Scientist: The target is a DUF2442 domain-containing protein from an Acidobacteriota bacterium: MNRDKHFIIAEKFGNRDLAELPKIKNLVLEKRNRRMKFDLSNGVTLIVPADSIQGLQKASDVDLTNIELWDEGLMIYWKRLDVAFQTSSLLLGVFGTKQWMKRMQAGKNLTGPNIIKKQNKKVA

The starting minibinder is: GLEELAEKIDEAFDENTNSPESPPQMAKNATIAFYQTIKDFIEENPEYKDDESVQLAIKVLEEAIEKNAVFNYLELMILRDWVKVILLDL

Structure prediction before any mutation:
């Protein structure tokens, strides 16, 4: 397929995304509680328990910090665990497949402030 | 319609970019998932089998798969958007 006018448009979107989407700049592991602190390019600090992310539950502290940042940090790869996530998904609270997310929500007490009420009214 | 198909392409992107795979393998799997998404859509909606945009999107994806052309997340985002731009005639 020759690169065409549609590709030129898509390449412009991709270059804009590379410039503007939040990127992981750094990961710090808080060892006592196994919380991962992601510093993002947009000024957000995202704190996620390692056990919430599919594939990280049995990881050692060394494995959790042994990362590669792909595409300037649009994606993080835990190389010893063979686990990759897009940064924008982590920001949205997407920590695995749909099945994983359903299982984690069912197993986690949904006790965050007001989240349960909103989910019960608006999520089928 | 083709807006629904474009949404399914976004879903395939998300399902295949948050998984326990290396970035190159993930990009390959997602590219195949885009292709299968369109094939499944045609099976469920046969009136789109000969749609010019759908056929062009299929050709783009077949070439990407054959040449193993998508290696990283940025290239995958561009491929996703290329398919969507074709489908939505943007």
């Amino acid at each position: 397929m020759n690169r065409d006018k549609h590709f030129i448009i898509a390449e412009k979107f991709g270059n804009r995304d590379l410039a503007e989407l939040p990127k992981i700049k750094n990961l710090v592991l808080e060892k006592r509680n196994r919380r991962m602190k992601f510093d993002l390019s947009n000024g957000v600090t995202l704190i996620v328990p390692a056990d919430s992310i599919q594939g990280l539950q049995k990881a050692s502290d060394v494995d959790l910090t042994n990362i590669e940042l792909w595409d300037e940090g649009l994606m993080i790869y835990w190389k010893r665990l063979d686990v990759a996530f897009q940064t924008s998904s982590l920001l949205l609270g997407v920590f695995g497949t749909k099945q994983w997310m359903k299982r984690m929500q069912a197993g986690k007490n949904l006790t965050g402030p007001n989240i349960i009420k909103k989910q019960n009214k608006k999520v089928a | 319609g083709l807006e629904e198909l474009a949404e399914k392409i976004d879903e395939a992107f998300d399902e295949n970019t948050n998984s326990p795979e290396s970035p190159p393998q993930m990009a390959k799997n997602a590219t195949i998932a885009f292709y299968q998404t369109i094939k499944d859509f045609i099976e469920e909606n046969p009136e789109y089998k000969d749609d010019e945009s759908v056929q062009l999107a299929i050709k783009v994806l077949e070439e990407a798969i054959e040449k193993n052309a998508v290696f990283n997340y940025l290239e995958l985002m561009i491929l996703r958007d290329w398919v969507k731009v074709i489908l939505l005639d943007l």

Colleague: The structures and effects discussed here are a model's predictions, and none has been verified by measurement.

Scientist: Does D89G, in the binder's tail, weaken the interaction with the target?

Colleague: No, the predicted interaction is essentially unaffected. Aspartate only grazes target H6, and glycine makes no lasting contact, so there seems little to lose. The starting design remains the baseline.

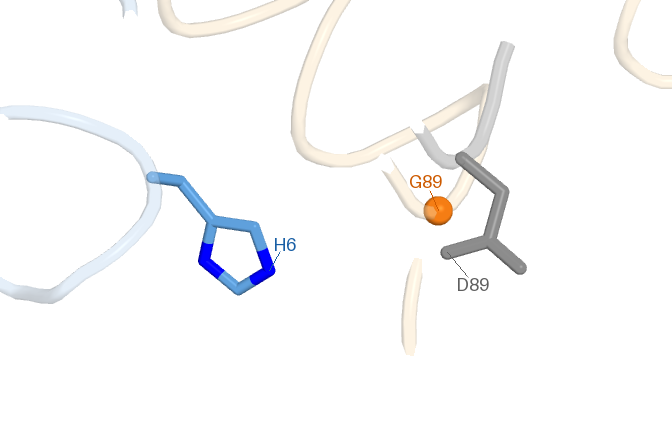
Binder swap D89G near target H6, with the old side chain gray, the new one orange and target residues blue. The close-ups each come from a single predicted structure, whose polar contacts are dashed; the discussion ignores those that don't recur across predictions.

Scientist: Suppose M77R were introduced into the binder's helix 4. What would happen to binding?

Colleague: It is predicted to improve. Methionine rests against target D17 but cannot pair with its negative charge. Arginine keeps that packing and adds a salt bridge, which probably explains the gain. Binder I78 also picks up target G14. This mutant becomes the baseline.

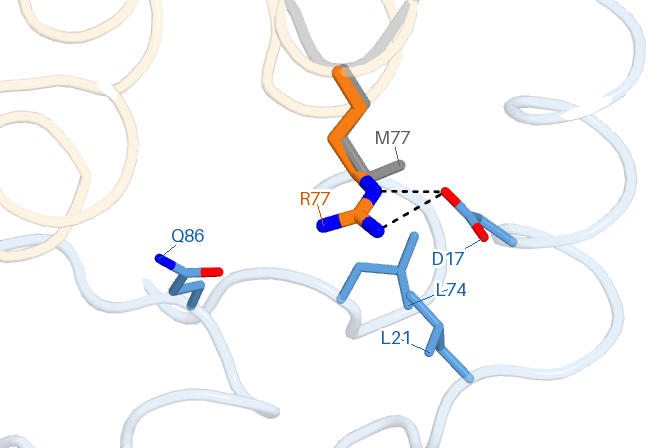
Binder swap M77R with target D17, L21, L74 and Q86.

Scientist: Up, down or flat: how does D81E, a turn further along that helix, affect binding?

Colleague: Down, in the prediction. Both acids lie against target A10 and F13, and glutamate even avoids the aspartate's close approach to the like charge of target D17. The contacts don't explain the drop, and D81 stays.

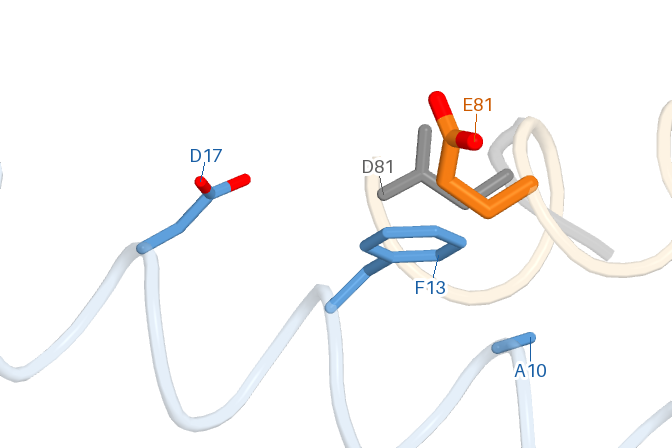
Binder swap D81E with target A10, F13 and D17.

Scientist: Is V85I, also in helix 4, likely to make the binder stickier?

Colleague: No, binding is predicted to stay about the same. Valine touches target H6 and I9, and the larger isoleucine reaches A10 and F13 as well. However, the binder's loop after helix 1 loses hydrogen bonds to the backbone of target A84 and Q86. The wider reach brings no net benefit, so we keep valine.

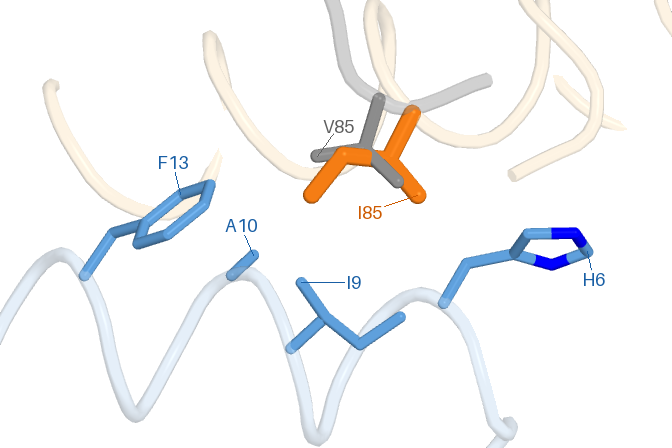
Binder swap V85I with target H6, I9, A10 and F13.

Scientist: Relative to the baseline, would L74K, near the start of helix 4, raise or lower binding?

Colleague: Lower it, by the prediction. Leucine nestles against target G14, L18 and D71. Lysine keeps the contact and backbone hydrogen bond with D71, but forms no salt bridge and lets go of G14 and L18. That nonpolar patch appears to suit leucine better than a flexible, charged side chain.

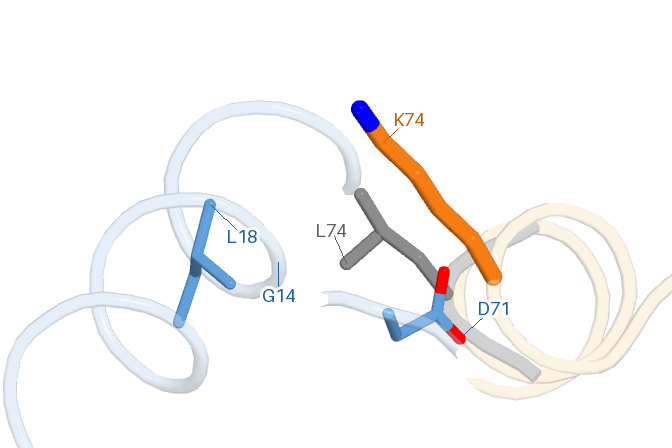
Binder swap L74K with target G14, L18 and D71.

Scientist: Does L74F represent an improvement, then?

Colleague: No, it is a large predicted regression. Phenylalanine retains leucine's contacts, but binder N72 comes away from target W70 and D71, and binder I78 from target A10. The bulky ring may be crowding its neighbours off the surface. Shape seems to matter here as well as hydrophobicity, and leucine stays.

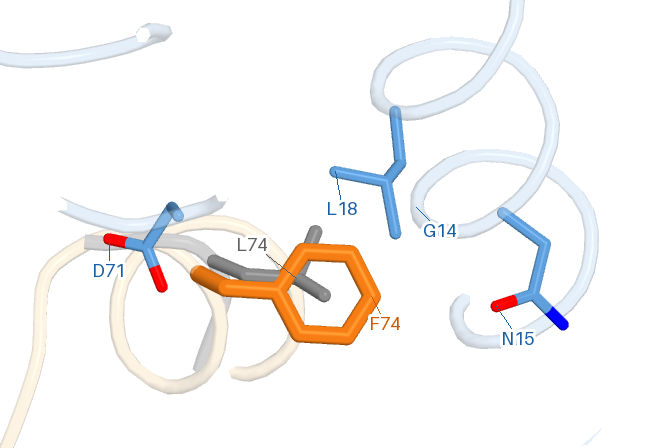
Binder swap L74F with target G14, N15, L18 and D71.

Scientist: Does combining F13A in the binder's helix 1 with R80F in helix 4 weaken the interaction?

Colleague: Yes, the model has it weakening sharply. Binder F13 only brushes target Q86, binder R80 only brushes target D17, and neither replacement holds a contact. Binder I78 also slips off target E11. Such small losses hardly explain the fall, and the blame can't be divided between the swaps. Both are dropped.

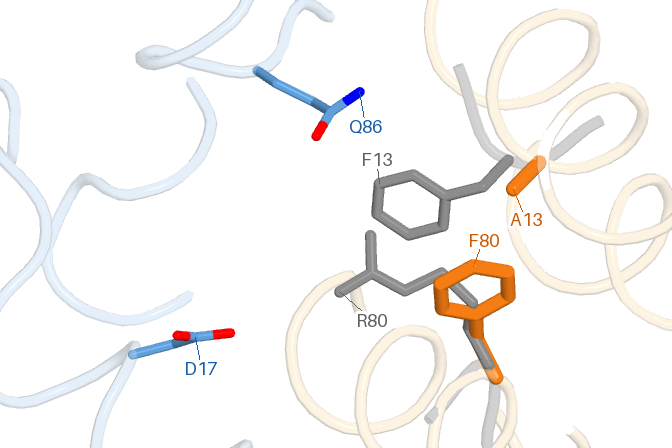
Binder swaps F13A and R80F with target D17 and Q86.

Scientist: What would happen with P23A, at the start of the binder's helix 2?

Colleague: Little change is predicted, although the pose shifts. Proline sits on target W70, M75 and Y77. Alanine keeps Y77 and moves onto the strand carrying D82, V83 and A84. Unlike proline it has a backbone NH, and it makes a backbone hydrogen bond with D82. The two arrangements look about equally good, so proline remains.

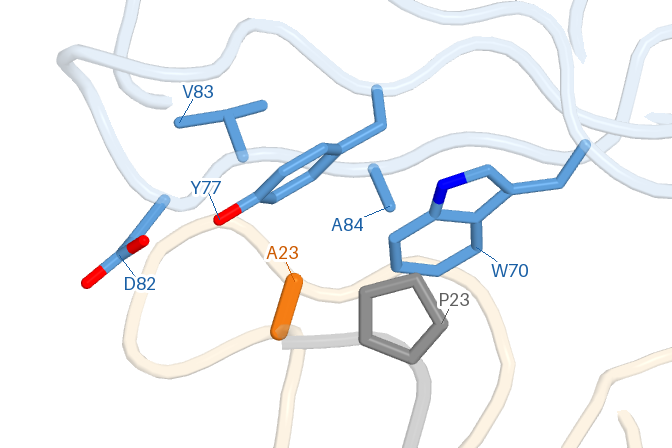
Binder swap P23A, with the old binder laid onto the new pose, and target W70, Y77, D82, V83 and A84.

Scientist: Up, down or flat for D14E, in helix 1?

Colleague: Flat, as modelled. In the baseline, aspartate has only a glancing contact with target Q86, and the longer glutamate finds no steady partner. This position seems to contribute little, and the baseline stands.

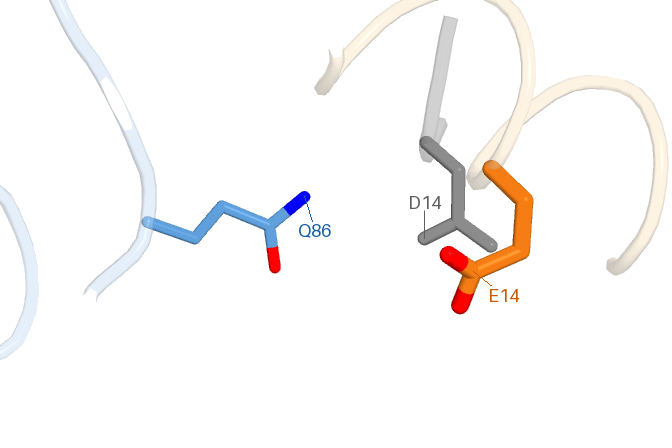
Binder swap D14E with target Q86.

Scientist: Would L56E, in helix 3, make the binder stickier?

Colleague: No, predicted binding is about unchanged. Leucine sits at the fringe, just reaching target H6. Glutamate comes near the like charge of target D4, while binder D89 gains a hydrogen bond to H6. This edge appears to tolerate an acid, but the swap isn't kept.

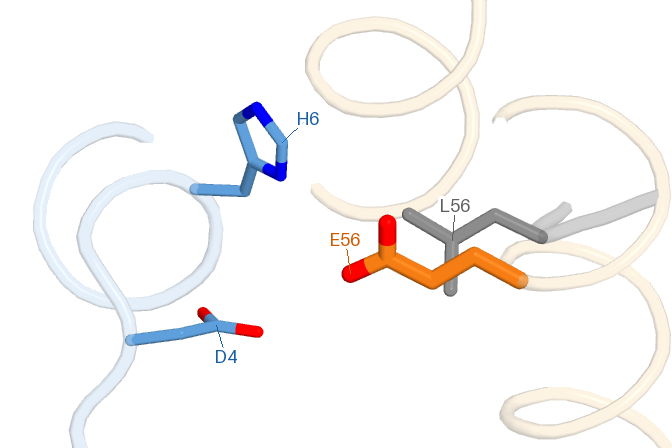
Binder swap L56E with target D4 and H6.

Scientist: Would T17A, in the loop after helix 1, be expected to raise or lower binding?

Colleague: Neither; it is expected to leave binding much as it is. Threonine lies against target Q86 and hydrogen-bonds to it, whereas alanine only skims Q86 and M75. The bond appears dispensable, perhaps because water can satisfy the same polar groups. With nothing gained, threonine stays.

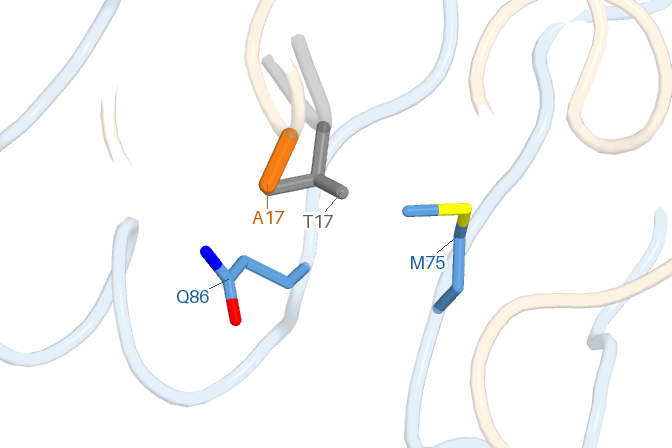
Binder swap T17A with target M75 and Q86.

Scientist: Is Y73R, at the start of helix 4, an improvement?

Colleague: No, predicted binding is far worse. Tyrosine packs against target L74, M75 and Q86, hydrogen-bonds to Q86, and uses its backbone to bond with target D71. Arginine preserves the M75 and Q86 interactions but loses both L74 and the D71 bond. A charged group probably sits poorly on this largely greasy patch, so the swap is discarded.

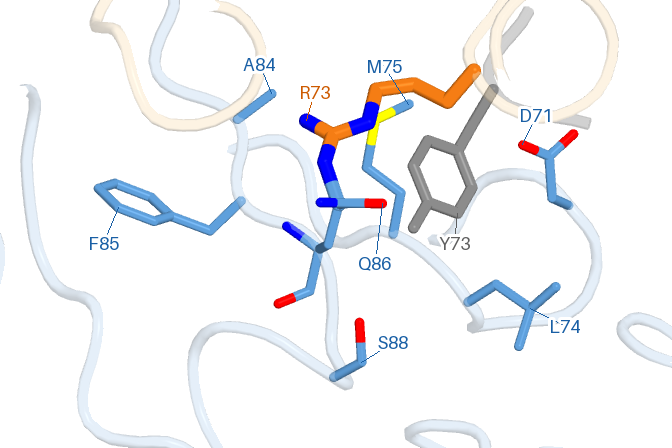
Binder swap Y73R with target D71, L74, M75, A84, F85, Q86 and S88.

Scientist: Does L56D together with Y73L weaken the interaction?

Colleague: No, the predicted interaction tightens. Aspartate at 56 gives up leucine's faint touch on target H6 and has no regular partner. Leucine at 73 loses tyrosine's hydrogen bond to target Q86, but keeps the packing on target L74, M75 and Q86 and the backbone bond to D71. Elsewhere, binder F13, M26 and W82 settle onto target Q86, A84 and A10, respectively. A compact hydrophobe at 73 may let the surfaces sit closer, though neither swap is tested alone. Both join M77R in the new baseline.

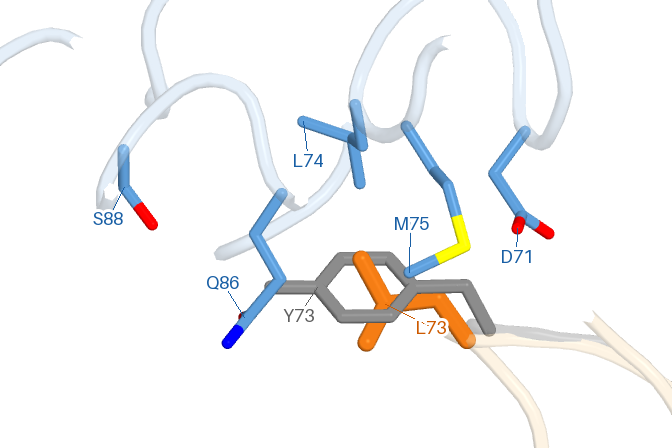
Binder swap Y73L with target D71, L74, M75, Q86 and S88.

Scientist: Suppose F71R were introduced into the loop before helix 4. How would binding respond?

Colleague: The prediction shows hardly any change. Phenylalanine and arginine each make only marginal contact with target W70. Indifference to such different chemistry suggests that this side chain lies outside the working interface. The baseline holds.

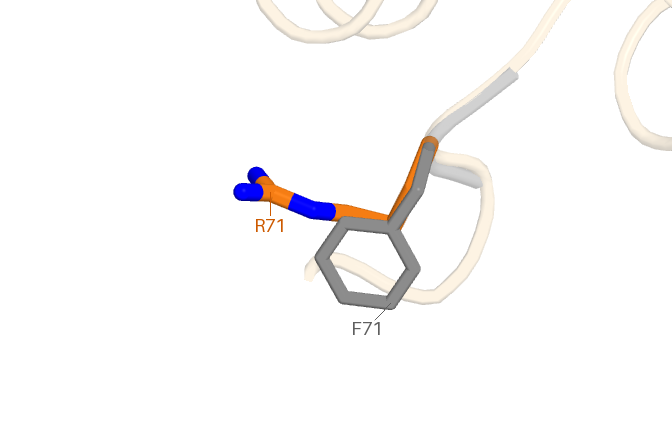
Binder swap F71R, with no target residue close enough to be drawn.

Scientist: Up, down or flat for P20W with S22I, in the loop leading into helix 2?

Colleague: Far down, in the prediction. In the baseline, binder P20 rests on target Q54 and V83, and binder S22 on target Y77. The model cannot place the mutant on the target with confidence, so its contacts can't be trusted. Bulkier side chains, or the loss of proline's stiffness, may spoil the loop's fit. Either swap could be responsible, and neither is kept.

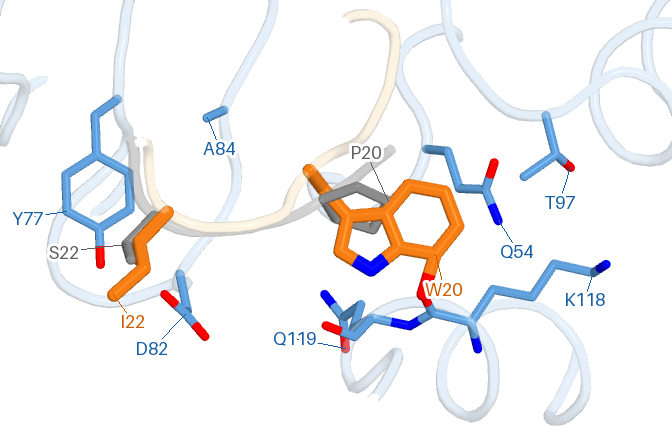
Binder swaps P20W and S22I with target Q54, Y77, D82, A84, T97, K118 and Q119.

Scientist: Are L73F and R77P together, both in helix 4, likely to make the binder stickier?

Colleague: No, it is predicted to be much less sticky. Phenylalanine at 73 touches target W70 and M75, but loses leucine's hold on target L74 and Q86 and the backbone bond to D71. Proline at 77 abandons arginine's packing and salt bridge with target D17, and may also distort the helix. The two effects can't be separated, and the baseline stays.

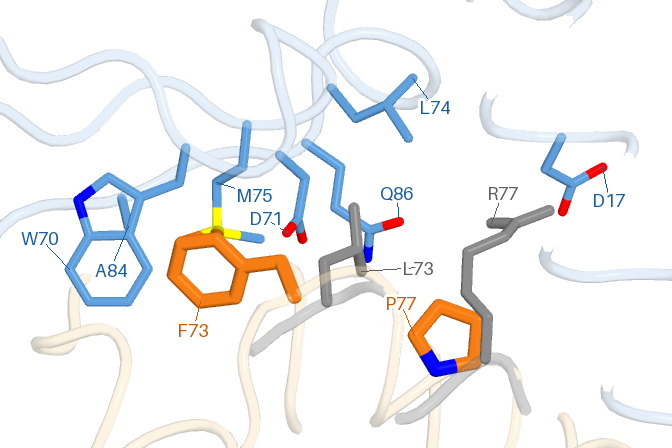
Binder swaps L73F and R77P with target D17, W70, D71, L74, M75, A84 and Q86.

Scientist: Which design comes out best overall?

Colleague: The one carrying L56D, Y73L and M77R. It is predicted to bind far better than the starting design, with a confidently modelled interface. Its sequence is: GLEELAEKIDEAFDENTNSPESPPQMAKNATIAFYQTIKDFIEENPEYKDDESVQDAIKVLEEAIEKNAVFNLLELRILRDWVKVILLDL

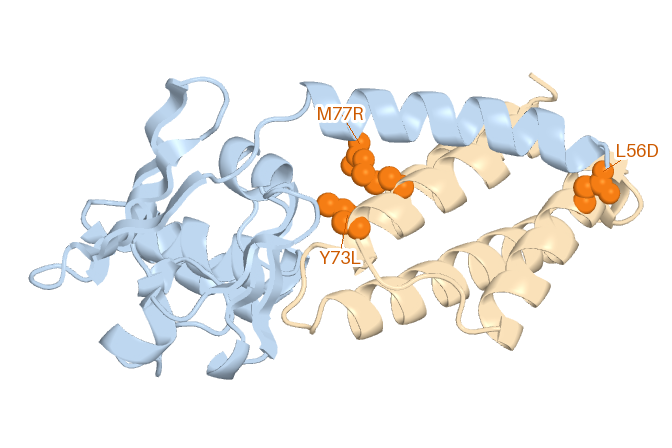
The whole final complex, with the target pale blue, the binder pale orange and the side chains that differ from the start as orange spheres.

Scientist: So what does this target want from a binder?

Colleague: The predictions favor a closely fitted helix 4. Binder position 73 suits a nonpolar side chain against target L74 and M75, with leucine in the best design. Position 74 prefers leucine against target G14 and L18, and the backbone at both positions bonds to target D71. Position 77 favors arginine, paired with target D17, and 81 favors aspartate over glutamate. Binder I78, W82, V85 and I86 cover the target helix from R3 to G14, though of these only 85 is varied, and it accepts isoleucine too.

The binder's loop and the start of helix 2 form the other main contact, with compact residues at 20, 22 and 23 lying along target Y77 and the strand from D82 to A84. Positions 14, 17, 56, 71 and 89 tolerate the swaps tried.

The predictions argue against arginine at 73, lysine or phenylalanine at 74, and the pairs P20W with S22I, F13A with R80F, and L73F with R77P. Overall, they favor snug nonpolar packing and a well-placed salt bridge over added bulk.